Designing a nanobody against a Micrococcaceae tail assembly chaperone

The target, a tail assembly chaperone from Micrococcaceae or possibly one domain of it: MPVSKSRKGGRSTKKQYSFVKFEFEGFNDPFELPSFEQMPIGIIEAMEKGNISKIVGWLDSAGVDKSTLDDFRELSQEEVMPFTEAWGNGQPVGLGNSES

The starting nanobody, numbered sequentially along its chain: QVQLVESGGGSVQAGGSLRLSCAASGSISNIFFVGWYRQAPGKQRELVAAIIGPDRIVYADFVKGRFTISRDNAKNTVYLQMNSLKPEDTAVYYCKAVRFDLSSGGTAYLYWGQGTQVTVSS

Structure prediction before any mutation:
């Protein structure tokens, strides 16, 4: 009995991500990025290895718009830690409106 | 030029606890990825636990709830609380950090500590 040598691989449909929104000092527009909770294992591995292109590629494929990616690419080393804290504390899109 | 300094290793009897610390020194205070790794004699270095960004945490399967990674942002220090230690946890434990500068075409900086010995006797 022949063993199939080919798999299609990959997801059958594009994965949908939950987005969070936050502002960050020094940028005119808020960031909307996928939640860290949904980060694929392959991207965690990219972070461990310092593979910036794979990280940016993930954000692009997750639906982050180009102007937001351009702003993301401007972050200096001093900004990355405060940025990731803001990212993790971001409000889910469509929730958390302030009351006044 | 950045150093990661591990501390808190030592000898303990099986069932005991240790808390490892990893602090960044020098001019670096911004760490995007930080992880604990271990290497036992004759084995490959393996991931124990990592924090990505503010609160995404991953653990190796062998941890089985015995270890907890945490971060103190005020001290720029990452901890590994190790409970219910077993002789097979005997290893040198290393801290790894990754910093990113996304500006100017993007650069990643990868740093390892020198390691701290953990010895668990039966």
């Amino acid at each position: 009995m022949p063993v199939s040598k080919s798999r299609k691989g990959g997801r059958s449909t594009k994965k949908q991500y939950s987005f969070v929104k936050f502002e960050f000092e020094g940028f005119n527009d808020p960031f909307e990025l996928p939640s860290f909770e949904q980060m694929p294992i392959g991207i965690i591995e990219a972070m461990e290895k310092g593979n910036i292109s794979k990280i940016v590629g993930w954000l692009d494929s997750a639906g982050v718009d180009k102007s937001t990616l351009d702003d993301f690419r401007e972050l200096s080393q001093e900004e990355v830690m405060p940025f990731t804290e803001a990212w993790g504390n971001g409000q889910p899109v469509g929730l958390g409106n302030s009351e006044s | 030029q950045v150093q990661l300094v591990e501390s808190g290793g030592g000898s303990v009897q099986a069932g005991g606890s240790l808390r490892l610390s990893c602090a960044a020194s020098g001019s670096i205070s911004n760490i995007f990825f930080v992880g604990w790794y271990r290497q036992a004699p004759g084995k490959q270095r393996e991931l124990v636990a990592a924090i990505i960004g503010p609160d995404r945490i991953v653990y190796a399967d062998f941890v089985k709830g015995r270890f907890t990674i945490s971060r103190d942002n005020a001290k720029n220090t990452v901890y590994l609380q190790m409970n219910s230690l077993k002789p097979e946890d005997t290893a040198v434990y290393y801290c790894k950090a990754v910093r990113f500068d996304l500006s100017s075409g993007g650069t990643a900086y990868l740093y390892w500590g020198q390691g701290t010995q953990v010895t668990v006797s039966s």

Nothing was measured in a lab: all structures and outcomes here are computed predictions.

1. In the binder's CDR3, L102 rests against the target's I52, F72, R73 and L75, and its backbone hydrogen-bonds to that of L75. A variant should be at least as good as the reference, the best design so far. Is L102→I predicted to clear that bar? No, it falls far short and is dropped. The variant has no reliable modelled position on the target. Isoleucine is as hydrophobic as leucine but branches right beside the backbone, which may spoil the fit or disturb the backbone pairing.

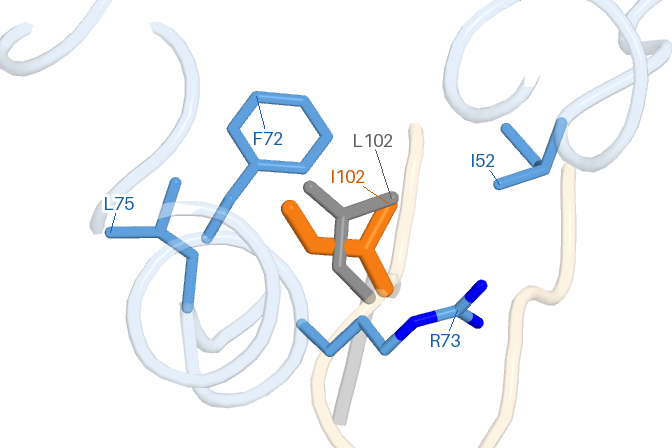
L102→I beside the target's I52, F72, R73 and L75, with the old side chain gray, the new one orange and target residues blue. In every panel, a dashed line is a polar contact in that particular model; the discussion ignores those that don't recur across predictions.

2. The binder's L102, lying among the target's I52, F72, R73 and L75, now receives an aromatic ring. Does L102→F reduce predicted binding? No, it increases it, and this variant becomes the reference. F102 keeps the leucine's contacts, backbone pairing included, and also reaches the target's V80. The larger nonpolar side chain probably fills this mostly hydrophobic pocket more completely.

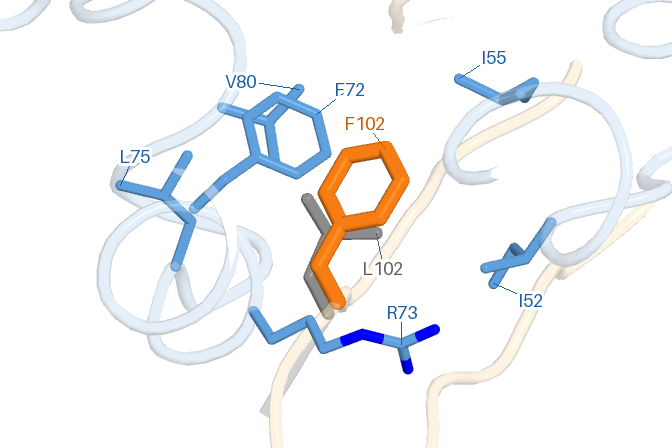
L102→F with the target's I52, I55, F72, R73, L75 and V80.

3. This step makes the CDR3 mutations F100→P + S103→F + S104→A. The binder's F100 lies against the target's M47, G50, I52 and I55, S103 touches E74 and pairs with the L75 backbone, and S104 grazes R73. Would the variant be expected to hurt the binder's grip? Yes, it would weaken it greatly, so the reference stays. No convincing bound arrangement emerges. Proline removes a well-packed ring and restricts the loop's backbone, which is a plausible cause, but the mutations cannot be judged separately.

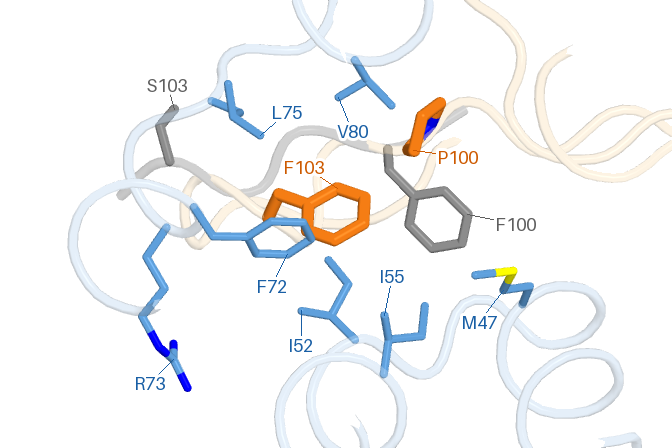
S103→F + F100→P laid onto the earlier design's pose, with the target's M47, I52, I55, F72, R73, L75 and V80.

4. Near the end of CDR3, the binder's L110 leans on the target's K49. If we swap in L110→G, does the modelled hold on the target change? Yes, the binder loses much of its hold, and the leucine is kept. G110 makes no consistent contact with the target. Leucine can cover the nonpolar stem of a lysine, whereas glycine has no side chain to do so and may also leave the loop too flexible.

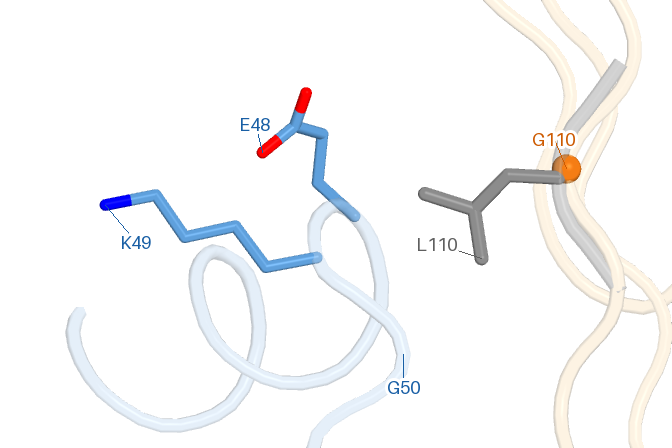
L110→G with the target's E48, K49 and G50.

5. In CDR2, the binder's own I52 touches the target's F36 and I44. Is the I52→M variant predicted to be at least as good as the reference? Yes, it roughly matches it, but without a gain it is not carried forward. M52 keeps the target's I44 and trades F36 for M47. Elsewhere, the binder's N30 and S103 gain hydrogen bonds to the backbone of the target's E78 and R73, respectively, while the binder's R56 slips off E37. Exchanging one hydrophobic neighbor for another seems to leave the balance unchanged.

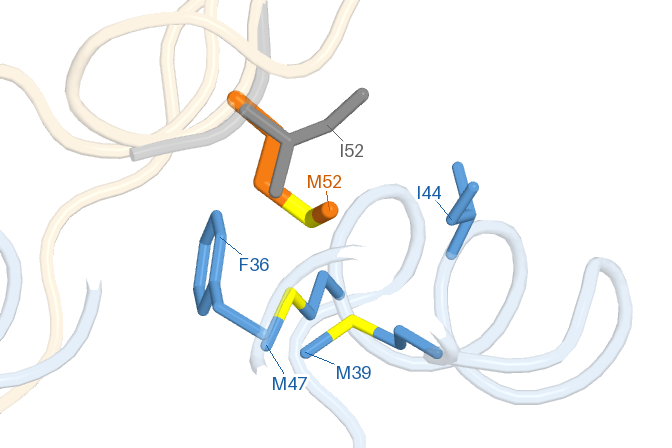
The binder's I52→M with the target's F36, M39, I44 and M47.

6. The mutations here are R56→K + F102→Y + S103→T. In CDR2, the binder's R56 lies along the target's F36, E37 and M39, hydrogen-bonding to the backbone of F36 and M39. F102 occupies the pocket around the target's F72, S103 touches E74, and both pair with the L75 backbone. Does this combination reduce computed binding? Yes, sharply, and it is discarded. The variant cannot be placed on the target with confidence. Each mutation looks conservative, but together they shorten a hydrogen-bond donor, bring a hydroxyl into a nonpolar pocket and add a branch beside the paired backbone. This step alone cannot tell which matters.

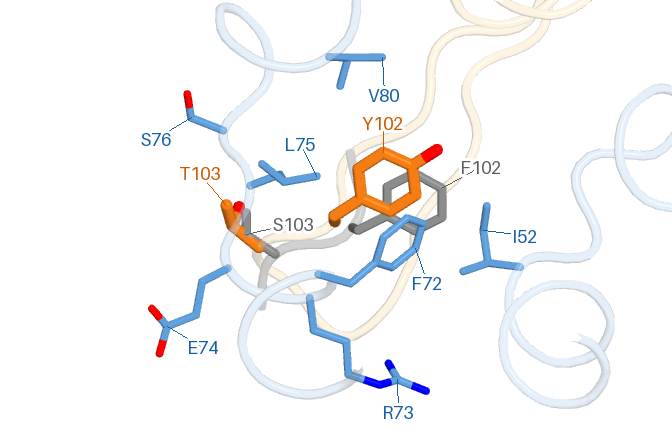
F102→Y + S103→T with the target's I52, F72, R73, E74, L75, S76 and V80.

7. In CDR3, the binder's V98 contacts the target's E48, D101 sits against S76 and Q77, and G106 only brushes the target's I52. Would V98→M + D101→S + G106→L hurt the predicted grip? Yes, it would weaken binding severely, and none of these mutations is kept. With no dependable model of the complex, there are no new contacts to read. Losing the aspartate or replacing a flexible glycine could reshape the loop, and methionine could crowd its base, but no single mutation can be blamed.

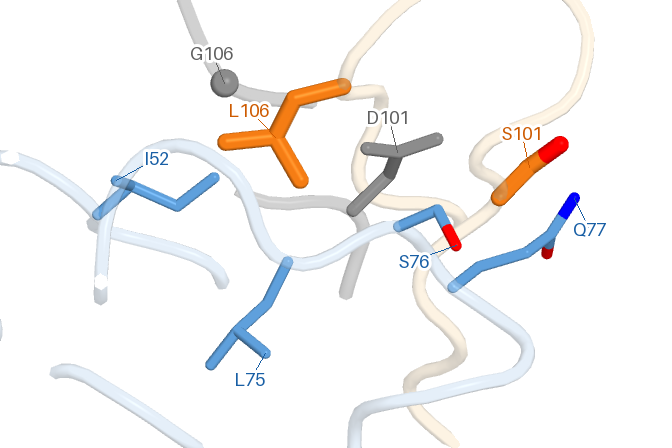
D101→S + G106→L laid onto the earlier design's pose, with the target's I52, L75, S76 and Q77.

8. The binder's R99, in CDR3, hydrogen-bonds to the target's Q77. If we reverse its charge with R99→E, is the binder expected to hold on any differently? Yes, it holds on better, and the variant becomes the reference. E99 still hydrogen-bonds to Q77, whose amide can act as either donor or acceptor. The binder's S103 gains a backbone pairing with the target's R73, while R56 and V98 lose their packing against the target's E37 and E48, respectively. These shifts do not clearly explain the improvement.

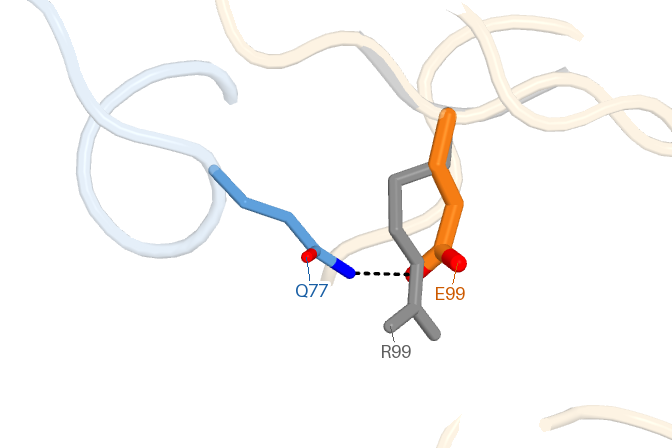
R99→E with the target's Q77.

9. The binder's F102 is surrounded by the target's I52, F72, R73, L75 and V80. Is F102→Y, on its own, predicted to meet the standard of the reference? No, it misses by a wide margin, so phenylalanine stays. The variant finds no trustworthy placement on the target. Its only addition is a hydroxyl, which probably lacks either room or a hydrogen-bond partner in the pocket. This mutation could be enough to account for the result of step 6.

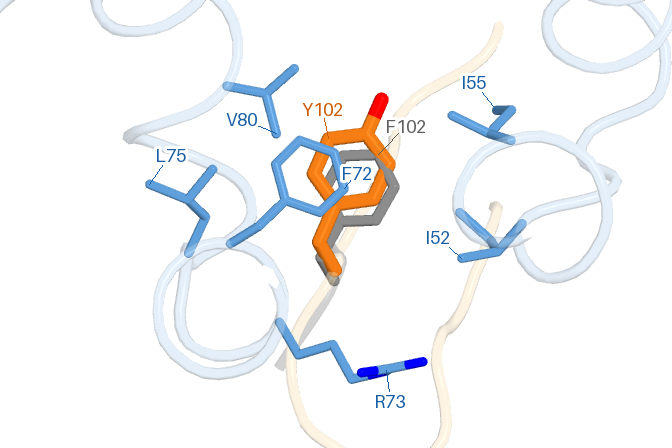
F102→Y with the target's I52, I55, F72, R73, L75 and V80.

10. In the current reference, the binder's R56 rests on the target's F36 and hydrogen-bonds to the backbone of F36 and M39. Does R56→K alone reduce predicted binding? No, binding holds about level, and the reference is unchanged. K56 still touches F36 but loses the hydrogen bonds. They apparently add little net benefit, perhaps because water can satisfy the same backbone groups. That makes the lysine an unlikely culprit in step 6.

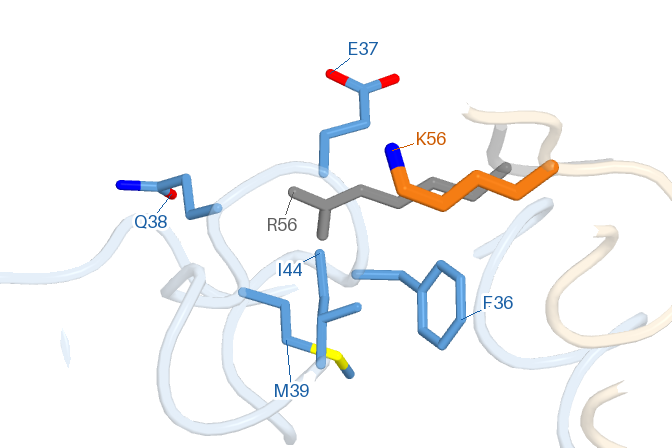
R56→K with the target's F36, E37, Q38, M39 and I44.

11. This step combines F102→I + S103→D + L110→F in CDR3. The binder's F102 fills the pocket around the target's F72, S103 touches E74 and pairs with the backbone of R73 and L75, and L110 lies on K49. Would the variant be expected to loosen the binder's grip? Yes, considerably, and it is set aside. No credible bound structure is obtained. Isoleucine at 102 is a suspect, given step 1, and an aspartate near the target's E74 could add charge repulsion. The effects of S103→D and L110→F individually remain unknown.

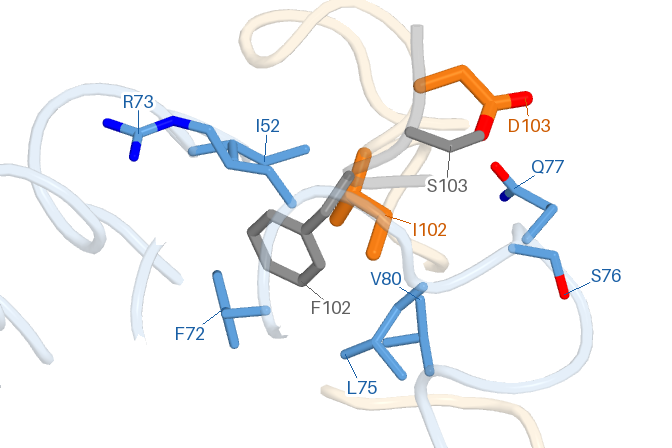
F102→I + S103→D with the target's I52, F72, R73, L75, S76, Q77 and V80.

12. In CDR1, the binder's I31 grazes the target's M81, and F32 sits against F36, M47, V80 and T84. In CDR3, Y109 makes only a glancing contact with the target's Q77. If we swap in I31→F + F32→L + Y109→W, does the predicted hold change? Yes, it strengthens, and all three mutations enter the reference. F31 still only grazes M81, L32 exchanges F36 for M81, and W109 settles against Q77. The binder's F33 and I52 pick up the target's M47 and F36, respectively, and R56 gains a hydrogen bond to the E37 backbone. Meanwhile, F102 and S103 lose their packing and backbone pairing with R73. The smaller leucine may let its neighbors sit closer, and tryptophan offers a broader face to Q77, but the credit belongs to the set.

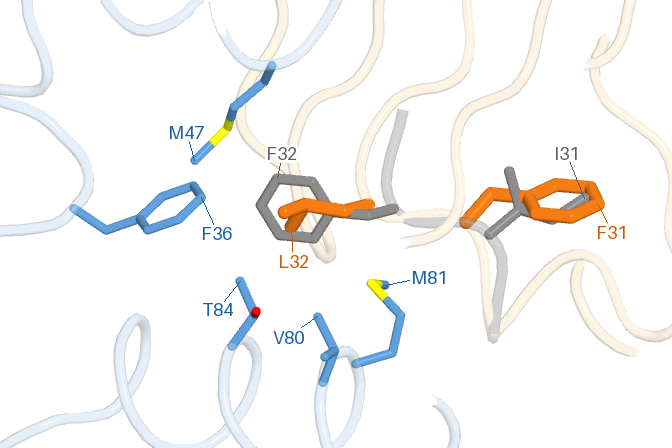
F32→L + I31→F with the target's F36, M47, V80, M81 and T84.

13. The binder's F102 now contacts the target's I52, F72, L75 and V80. Is F102→V predicted to do at least as well as the reference? No, it does far worse and is not adopted. V102 keeps F72, L75 and the backbone pairing, and touches R73, but no longer reaches the target's I52 or V80. Elsewhere, the binder's K96 forms a salt bridge with the target's E48, R56 meets I44, and D55 moves away from the like-charged E37, yet these changes do not compensate. Valine seems too short for the pocket, and it shares isoleucine's branch beside the backbone.

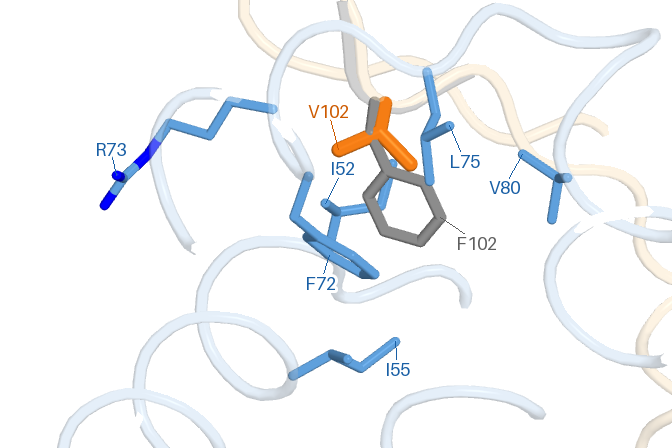
F102→V with the target's I52, I55, F72, R73, L75 and V80.

14. In CDR2, the binder's P54 lies against the target's T84 and E85. Does P54→K lower computed binding? No, it stays about the same, and the reference keeps its proline. K54 touches E85 and forms a salt bridge with it, but leaves T84. A salt bridge open to water is often worth little, and here it may simply offset the lost packing and rigidity.

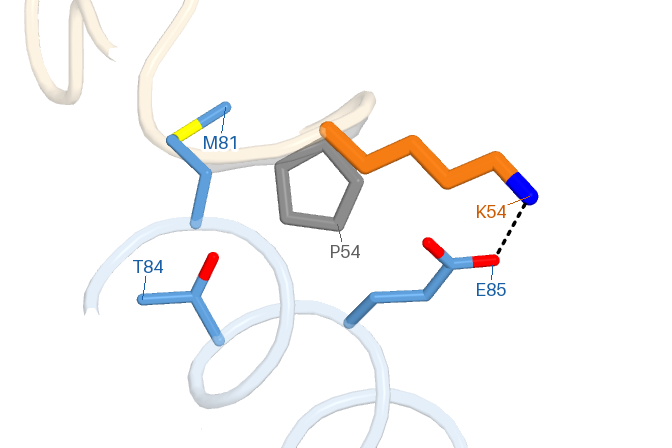
P54→K with the target's M81, T84 and E85.

15. In CDR1, the binder's F33 rests on the target's M47 and E48. Would F33→Y hurt the modelled grip? No, binding should hold steady, though the mutation is not retained. Y33 keeps E48 and loses M47. The binder's K96 gains a salt bridge with E48, and P54 reaches the target's F36. R56 picks up I44 but gives up its packing on M39 and its hydrogen bond to the F36 backbone. These changes appear to cancel, and a hydroxyl is probably easier to accommodate near a glutamate than in the pocket at position 102.

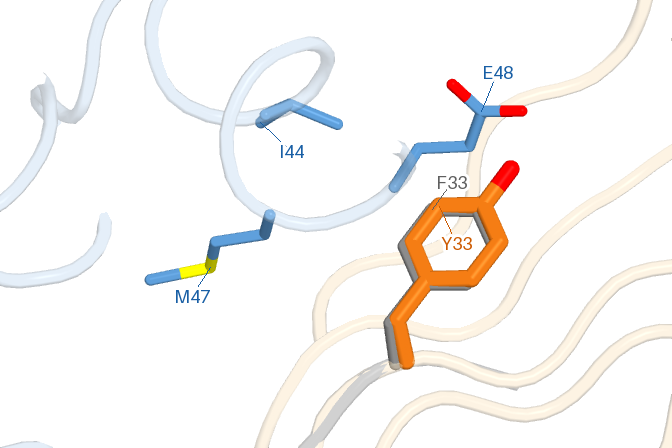
F33→Y with the target's I44, M47 and E48.

16. The mutations are S29→V + L32→R in CDR1, together with G53→L in CDR2. The binder's S29 brushes the target's M81, L32 nestles among M47, V80, M81 and T84, and G53 just skims F36, M81 and T84. If we swap in this variant, is the binder predicted to hold on any differently? Yes, its hold weakens greatly, and the reference stands. The modelled complex is too uncertain to show new contacts. Arginine would bring a charge into a largely nonpolar patch, and leucine may not fit where glycine sat, but neither explanation is tested alone.

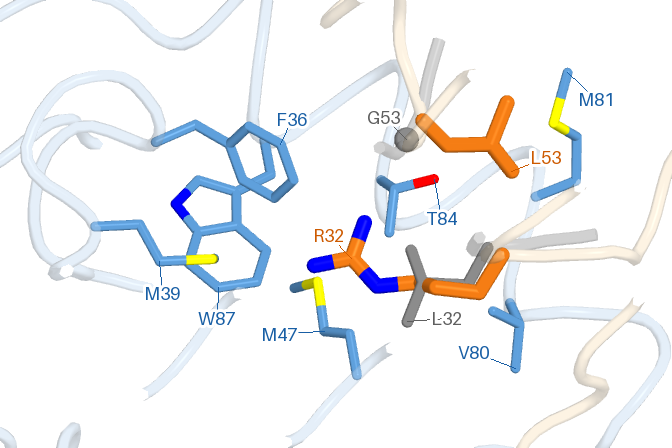
L32→R + G53→L with the target's F36, M39, M47, V80, M81, T84 and W87.

The best design overall comes from step 12 and carries I31→F + F32→L + R99→E + L102→F + Y109→W. It is predicted to bind far better than the starting nanobody, with a confidently modelled interface.

Its sequence: QVQLVESGGGSVQAGGSLRLSCAASGSISNFLFVGWYRQAPGKQRELVAAIIGPDRIVYADFVKGRFTISRDNAKNTVYLQMNSLKPEDTAVYYCKAVEFDFSSGGTAWLYWGQGTQVTVSS

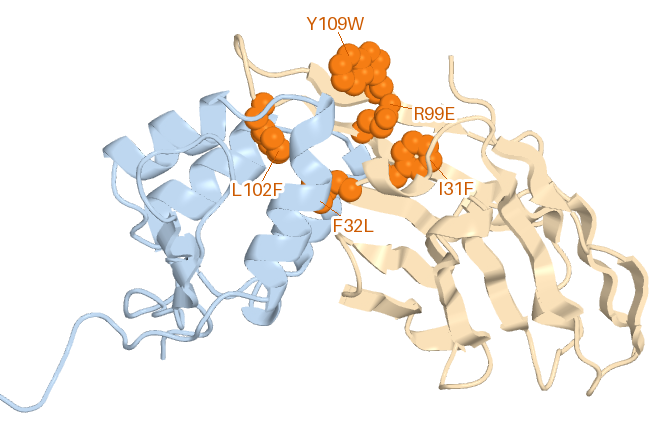
The whole final complex, with the target pale blue, the binder pale orange and the side chains that differ from the start shown as orange spheres.

For this target, the predictions favor a binder whose CDR3 fills the hydrophobic pocket formed by the target's I52, F72, L75 and V80 while pairing with the L75 backbone. At binder position 102, phenylalanine does best and leucine is workable, whereas isoleucine, valine and tyrosine are strongly disfavored. Position 110 appears to need a side chain that can cover the target's K49, as leucine does and glycine cannot. The binder's F100 covers the neighboring patch around the target's M47 and I55 and seems worth keeping, although it is never mutated alone.

The predictions also favor the binder's F31, L32 and W109 as a set, with L32 on the target's M47, V80 and M81 and W109 against Q77. At binder position 99, glutamate is preferred to arginine as a partner for Q77. The binder's Y37 and K96 hydrogen-bond to the target's E48, but their importance is untested.

There is more freedom at binder positions 33, 52, 54 and 56, where tyrosine, methionine, lysine and lysine, respectively, leave predicted binding about level. An added salt bridge brings no clear gain there. What the predictions argue against is underfilling the pocket at 102, putting a hydroxyl or a branch beside the backbone at that position, or stripping the side chain from 110. More tentatively, they also disfavor proline at 100, a charge at 32 and bulky replacements for the glycines at 53 and 106.